# Reading a nanobody's interface with acylphosphatase

The surface our binder covers on this bacterial acylphosphatase consists of a helix, a neighbouring strand and the loop joining them. The binder is a nanobody, which reaches it with three loops, CDR1 to CDR3. Every structure and outcome here is a prediction from modelled complexes, not a measurement.

Target: MRYKVRFEGIVQGVGFRYEVYQIATQLKLTGWVRNEMDGSVLCEVQGTNKKIEYLINHLYQVPRFQIDSVIKEEIPIKNESSFRMAN

Starting nanobody: QVQLVESGGGLVQTGGSLRLSCAASGRTSGIFIMGWFRQAPGKEREFVSSIILINGRTFYANSVKGRFTISRDNAKNTVYLQMNSLKAEDTAVYYCAAHTPYGPSPRVESGYQYWGQGTQVTVSS

Predicted complex (target, then binder):
């Protein structure tokens, strides 16, 4: 499964993208994460639903992140070999 | 298949206190946020309070901030709403609701997938 995921809240300037990158890489998920001009973080993530849920649950447990909403939309899969931070 | 059961409603005088409870049962592993909404006669249902179960972060409507406290007991799949300094405008049916980790803000009714039957709170002078 591949999802487009938008995180809203206090999610910029707090190491959020780097944490997504590290955990996604450890789980062998593919996709990317970037900051948006409106203060949200946008992510495309591909892998098993179990691993994606683990990532989301982990991010909620990082005290410096204040996640107010998580909007998830299923999108077509892509052939990628890694997870990256996109600007 | 999640069932939510509220308890603790009743009649109380202005300035009094009540504690509402909401127990979740069934397939609760998908429940991430629990909260309270209320509906007074002839009015639309409005947000009261919610809590993110995994980290304990709380949200309150401005009208109840400082008077109401939401808390959780994750071992019992239960949330509580401690209501202090009650006013006549707090009279309503109070609904427990549950939300997955995805969707709009924990303040927004449309994100809540599961609902209890409601419990009446009546505040008299």

Numbering runs sequentially along each chain rather than following an antibody scheme. Residues belong to the binder unless marked as the target's. Each candidate is compared with the template, the best design so far.

## 1. P104R

What's the verdict on P104R?

Result: Unfavourable, with weaker predicted binding. In CDR3, P104 only brushes target S69 and I71, yet arginine leaves no reliable pose. Proline's rigidity may help shape the loop.

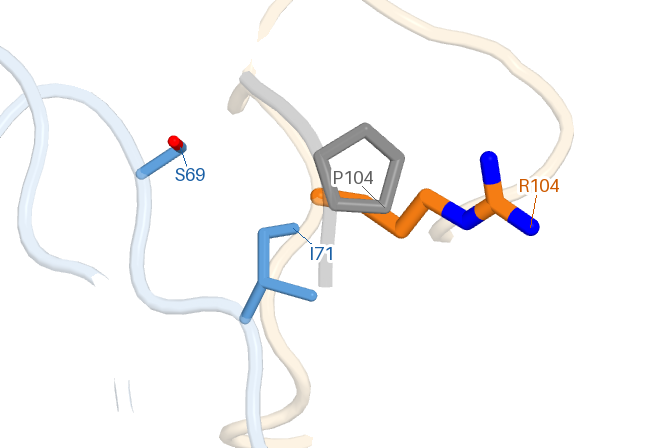
P104R overlaid on the template's pose near target S69 and I71, with the old side chain gray, the new orange and target residues blue. Dashes in these pictures mark polar contacts in a single prediction; the discussion ignores those that don't recur across predictions.

## 2. G103E

Could you tell me whether G103E improves affinity?

Result: No, predicted affinity drops. G103 in CDR3 hydrogen-bonds to target V70, backbone to backbone. With glutamate the pose is uncertain; so close an approach probably leaves little room for a side chain.

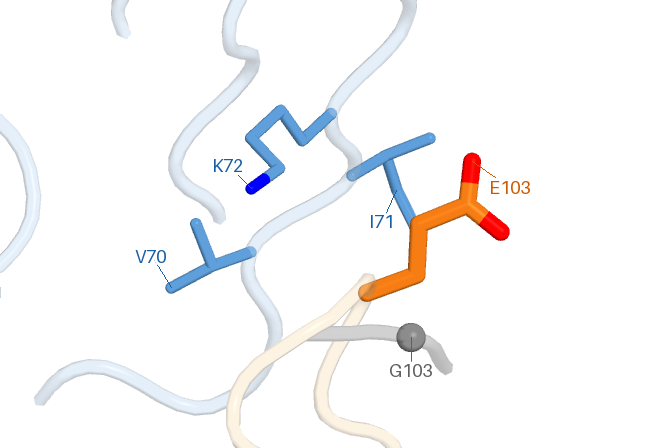
G103E overlaid on the template's pose beside target V70, I71 and K72.

## 3. P101L

Is binding enhanced by P101L?

Result: Yes, enhanced in the model. P101 in CDR3 makes a backbone hydrogen bond to target Y60. Leucine trades this for packing against target E53, I56 and Y60, plausibly burying more of the helix's nonpolar surface. P101L joins the template.

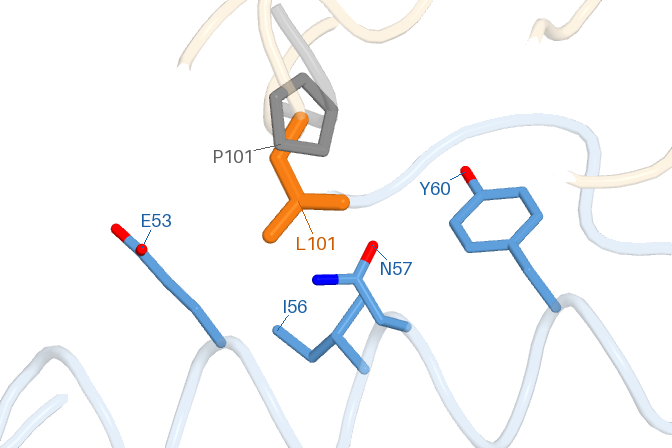
P101L with target E53, I56, N57 and Y60.

## 4. H99R

Stronger or weaker: which word suits binding with H99R?

Result: Stronger, as computed. Neither histidine nor arginine at this CDR3 position touches the target steadily, so contacts don't explain the gain. H99R is carried forward.

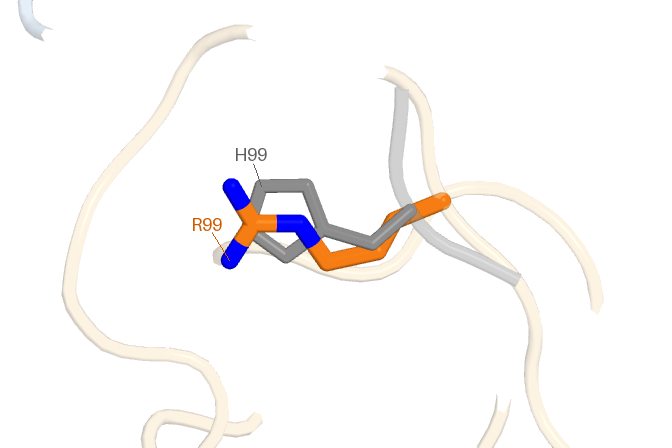
H99R, with no target residue near enough to draw.

## 5. F32Y

Does binding survive F32Y intact?

Result: No, it is predicted to weaken. F32 in CDR1 rests against target Y60, whereas tyrosine, with its added hydroxyl, merely grazes target E53 and N57. L101 gains a backbone hydrogen bond to target Y60, but I54 loses target N57. In this template, the lost packing may outweigh the new bond.

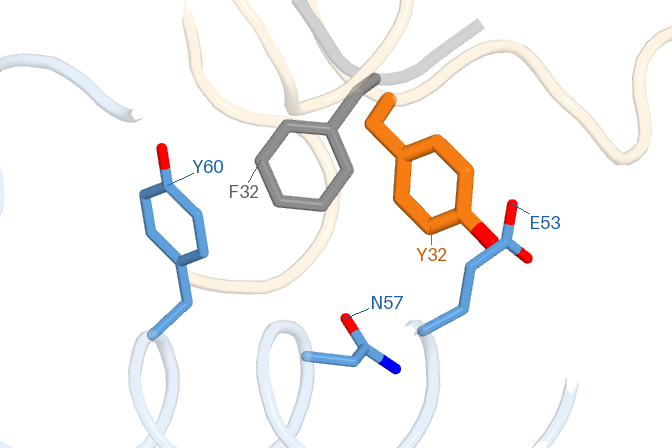
F32Y with target E53, N57 and Y60.

## 6. S29D

What's the verdict on S29D?

Result: Neutral; predicted binding is about the same. This CDR1 position has no steady target contact with or without the negative charge. The template keeps serine.

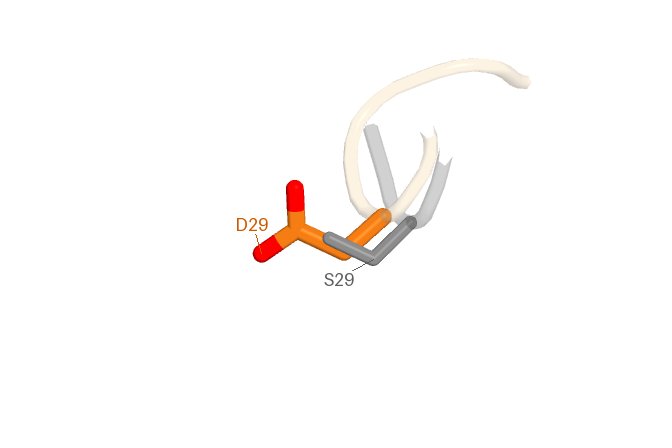
S29D, with no target residue in drawing range.

## 7. P104D

Would you say P104D improves affinity?

Result: No, predicted affinity falls sharply. Proline lightly touches target D68, S69 and I71; aspartate gives no dependable pose. Repulsion from target D68 is possible, but since both charges fare poorly here, losing proline is the simpler explanation.

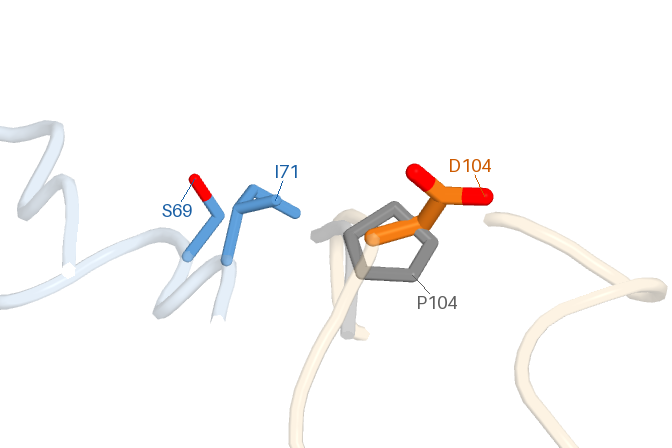
P104D overlaid on the template's pose near target S69 and I71.

## 8. R57S/L101M/G103R

Does R57S/L101M/G103R enhance binding?

Result: No, predicted binding is greatly diminished. In the template, R57 of CDR2 forms a salt bridge with target D68, L101 packs against target I56 and Y60, and G103 bonds to target V70. Serine removes a charge, methionine adds flexibility and arginine adds bulk. The pose becomes uncertain, and we cannot apportion blame.

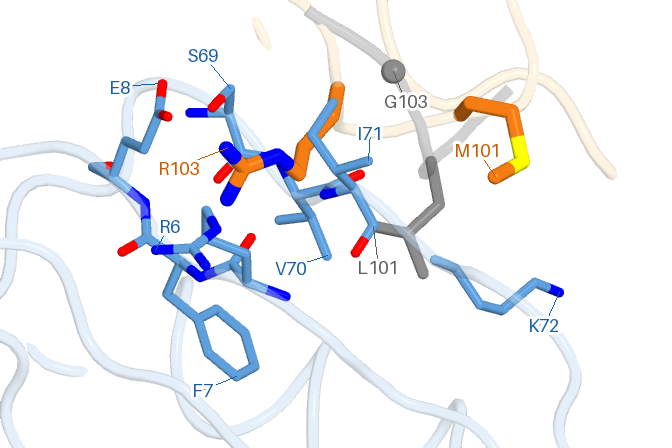
L101M and G103R overlaid on the template's pose near target R6 to E8 and S69 to K72.

## 9. F32L/F59E/Y102E

Is binding stronger or weaker with F32L/F59E/Y102E?

Result: Much weaker, by prediction. Three rings go together: F32 against target Y60, F59 of CDR2 skimming target D68, and Y102 of CDR3 against target I56, V70 and K72. No trustworthy pose emerges. Putting a charge beside target I56 and V70 looks costly, though that mutation isn't isolated.

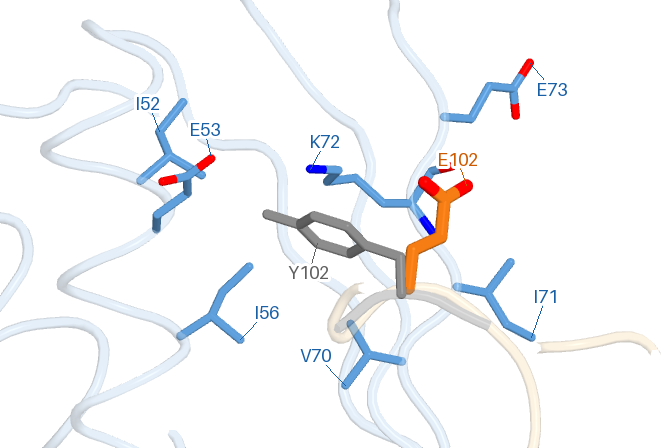
Y102E among target residues including I56, V70 and K72.

## 10. I54L

Does binding come through I54L intact?

Result: No, it weakens greatly in the model. I54 in CDR2 lies against target N57 and Q61, while leucine yields no reliable pose. The two are isomers, which suggests that where the side chain branches matters.

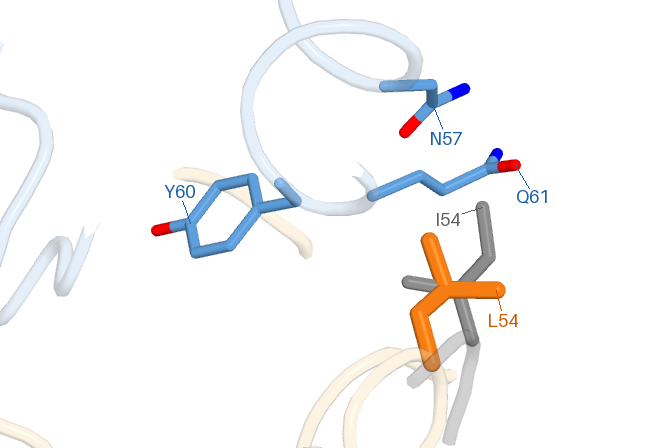
I54L with target N57, Y60 and Q61.

## 11. F32L/I54V/N55Y

What's the verdict on F32L/I54V/N55Y?

Result: Very unfavourable, with far weaker predicted binding. All three positions face the target helix: F32 and I54 pack against it, and N55 of CDR2 hydrogen-bonds to the backbone of target Y60. Shrinking two and enlarging the third leaves the pose unresolved, with no single culprit identifiable.

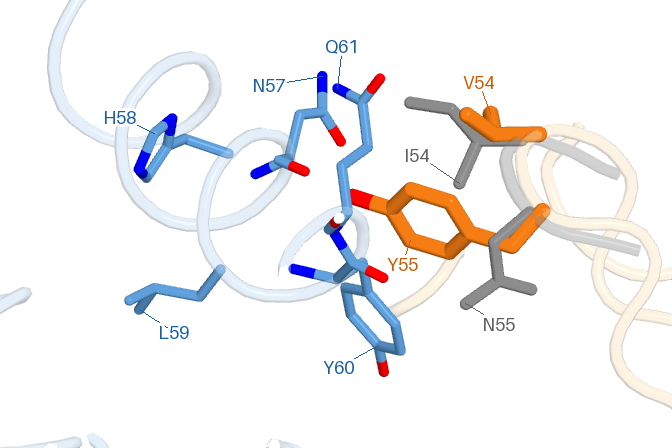
N55Y and I54V overlaid on the template's pose along target N57 to Q61.

## 12. R57K

Can you tell me whether R57K improves affinity?

Result: No, computed affinity drops steeply. Besides its salt bridge to target D68, R57 packs against target Q66 and hydrogen-bonds to the backbone of target I67. Lysine keeps the charge but produces no dependable pose. Arginine's flat guanidinium group probably serves several partners in a way one amine cannot.

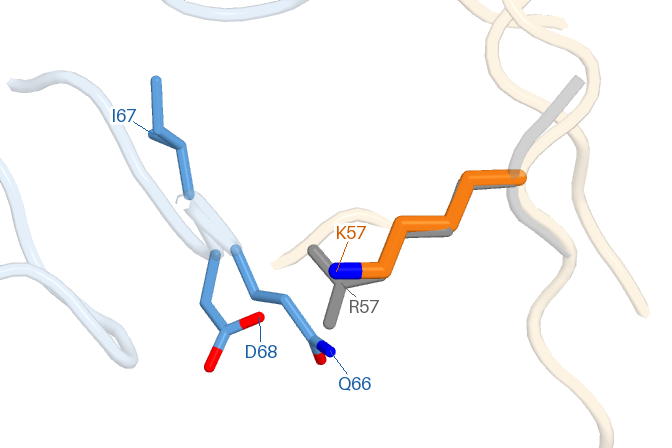
R57K overlaid on the template's pose beside target Q66, I67 and D68.

## 13. Y102F

Is binding enhanced by Y102F?

Result: No, diminished in the prediction. Phenylalanine retains tyrosine's packing against target I56, V70 and K72, although I54 loses touch with target N57. The hydroxyl seems useful, but these contacts don't show why.

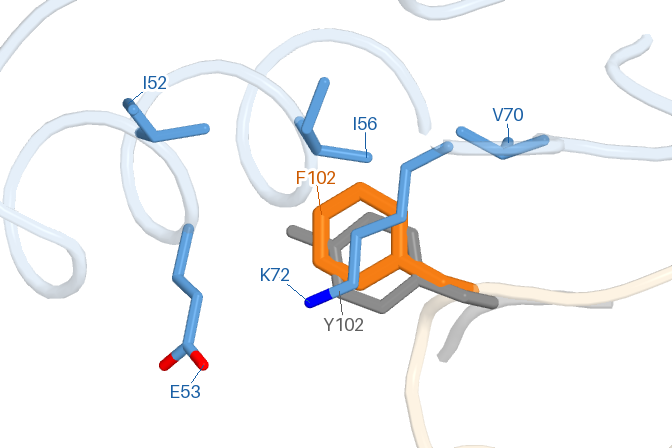
Y102F with target I52, E53, I56, V70 and K72.

## 14. I54R/N55L/S105T

Which word fits binding with I54R/N55L/S105T: stronger or weaker?

Result: Weaker, and the predicted loss is large. I54's nonpolar side chain, against target N57 and Q61, becomes charged; N55 loses the amide that can bond to target Y60; and S105 of CDR3, brushing target D68 and S69, gains a methyl. With the pose uncertain, any of them could be responsible.

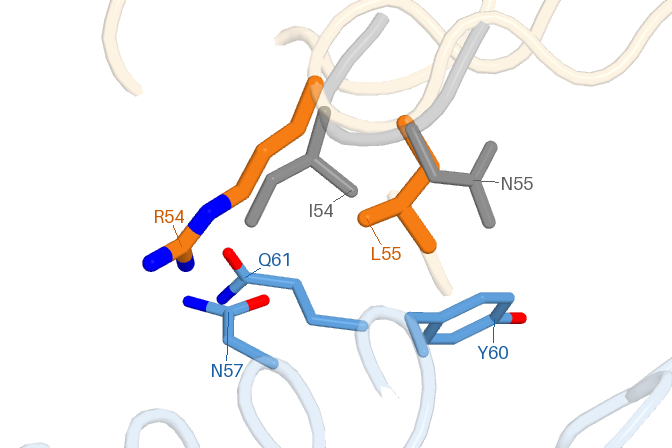
I54R and N55L overlaid on the template's pose near target N57, Y60 and Q61.

## 15. G103Y

Does binding survive G103Y intact?

Result: No, it is predicted to weaken severely. Glycine's backbone bond to target V70 gives way to an unreliable pose. Neutral tyrosine suffers as charged glutamate does, pointing to a need for glycine's small size or backbone freedom.

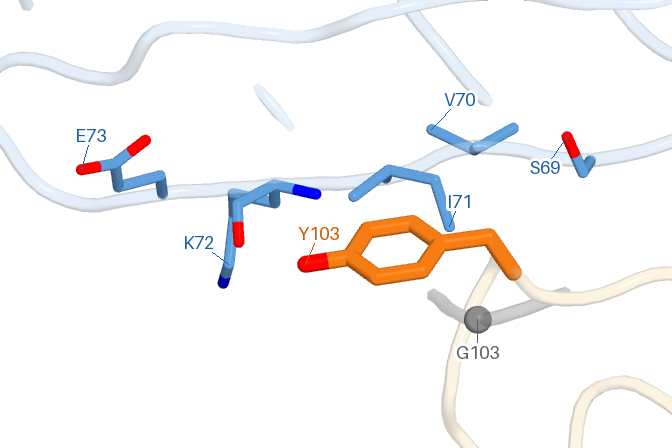
G103Y overlaid on the template's pose along target S69 to E73.

## 16. P106E

What's the verdict on P106E?

Result: Strongly unfavourable for predicted binding. P106 in CDR3 only skims target D68, but with glutamate the model finds no convincing pose. Like charges may repel, or the loop may miss proline's constraint.

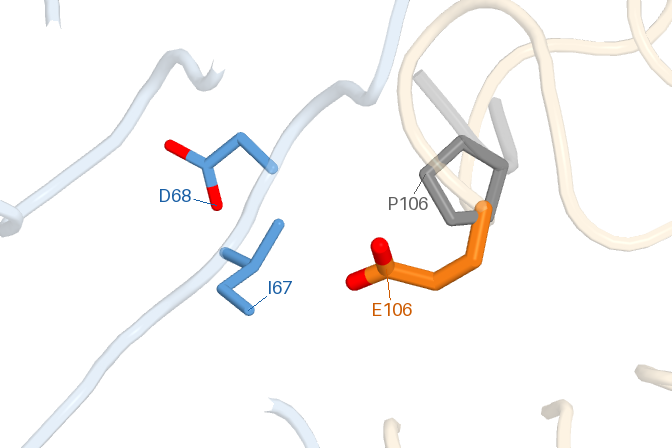
P106E near target I67 and D68.

## 17. S29D/I31T/F32Y

Would you say S29D/I31T/F32Y improves affinity?

Result: Yes, predicted affinity improves greatly. Within CDR1, positions 29 and 31 make no steady target contact before or after, and Y32 gives up packing on target Y60 to graze target N57. Elsewhere, I54 now packs against target Y60, L101 gains a backbone hydrogen bond to it while losing target I56, and G103 adds one to target S69.

Alone, S29D is neutral and F32Y unfavourable, while I31T is untested, so credit belongs to the combination. Perhaps a more polar CDR1 lets the neighbouring loops settle differently. All three enter the template.

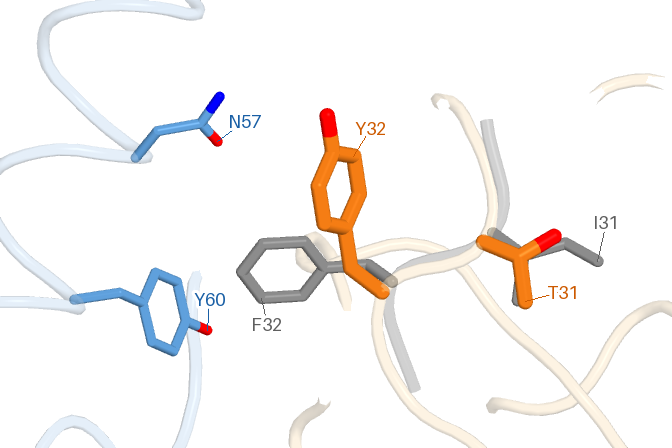
F32Y and I31T with target N57 and Y60.

## 18. I52V

Does I52V enhance binding?

Result: No, modelled binding is diminished. At this CDR2 position, isoleucine and valine both pack against target Y60. Valine, one carbon smaller, probably covers the ring less fully.

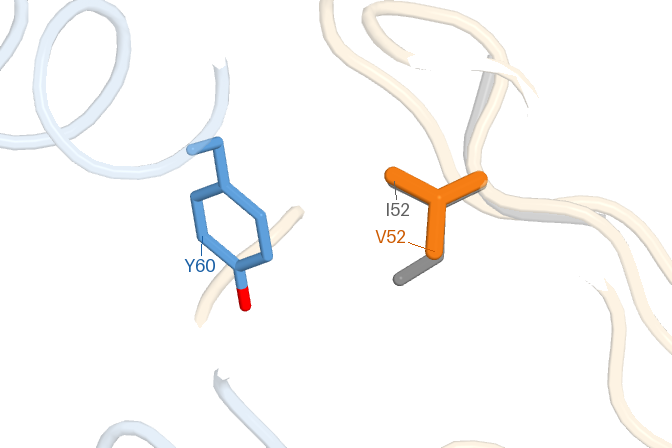
I52V beside target Y60.

## 19. I54V

Stronger or weaker binding with I54V?

Result: Weaker, as predicted by the model. I54 spans target N57, Y60 and Q61; valine reaches only Q61. Together with I54L, this suggests that both isoleucine's length and its branching count.

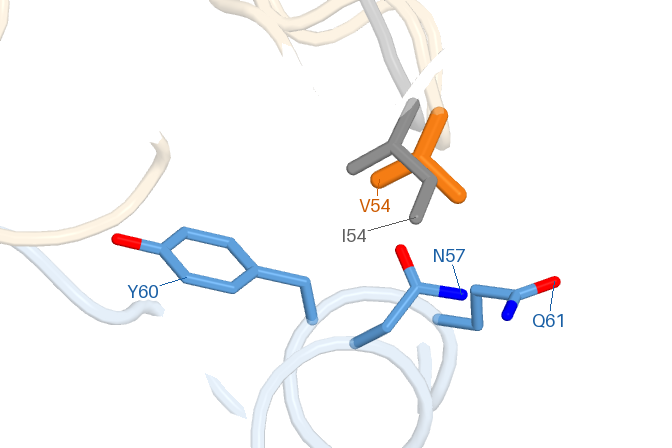
I54V with target N57, Y60 and Q61.

## What does this target want?

The best design is candidate 17, carrying S29D/I31T/F32Y/H99R/P101L. Its modelled interface is confident, and its predicted binding is far better than the starting nanobody's.

Final nanobody: QVQLVESGGGLVQTGGSLRLSCAASGRTDGTYIMGWFRQAPGKEREFVSSIILINGRTFYANSVKGRFTISRDNAKNTVYLQMNSLKAEDTAVYYCAARTLYGPSPRVESGYQYWGQGTQVTVSS

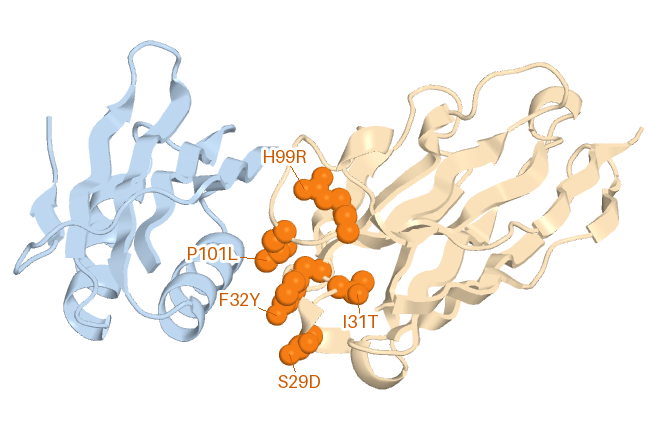
The final complex, target pale blue and binder pale orange, with side chains that differ from the start as orange spheres.

On the target helix, the predictions favour nonpolar packing around Y60, supplied by the binder's I52, I54 and L101, with hydrogen bonds from N55 and the L101 backbone. At the target loop and the start of the strand, they favour arginine at binder position 57, engaging target Q66, I67 and D68. Further along, they favour tyrosine at 102 against target I56, V70 and K72, and glycine at 103 for backbone bonds to target S69 and V70.

Away from the main contacts, they favour R99, the prolines at 104 and 106, and D29, T31 and Y32 as a set. They disfavour bulk at 103, charges replacing those prolines, and even conservative swaps at 52, 54, 57 and 102, where similar chemistry seems no substitute for the particular side chain.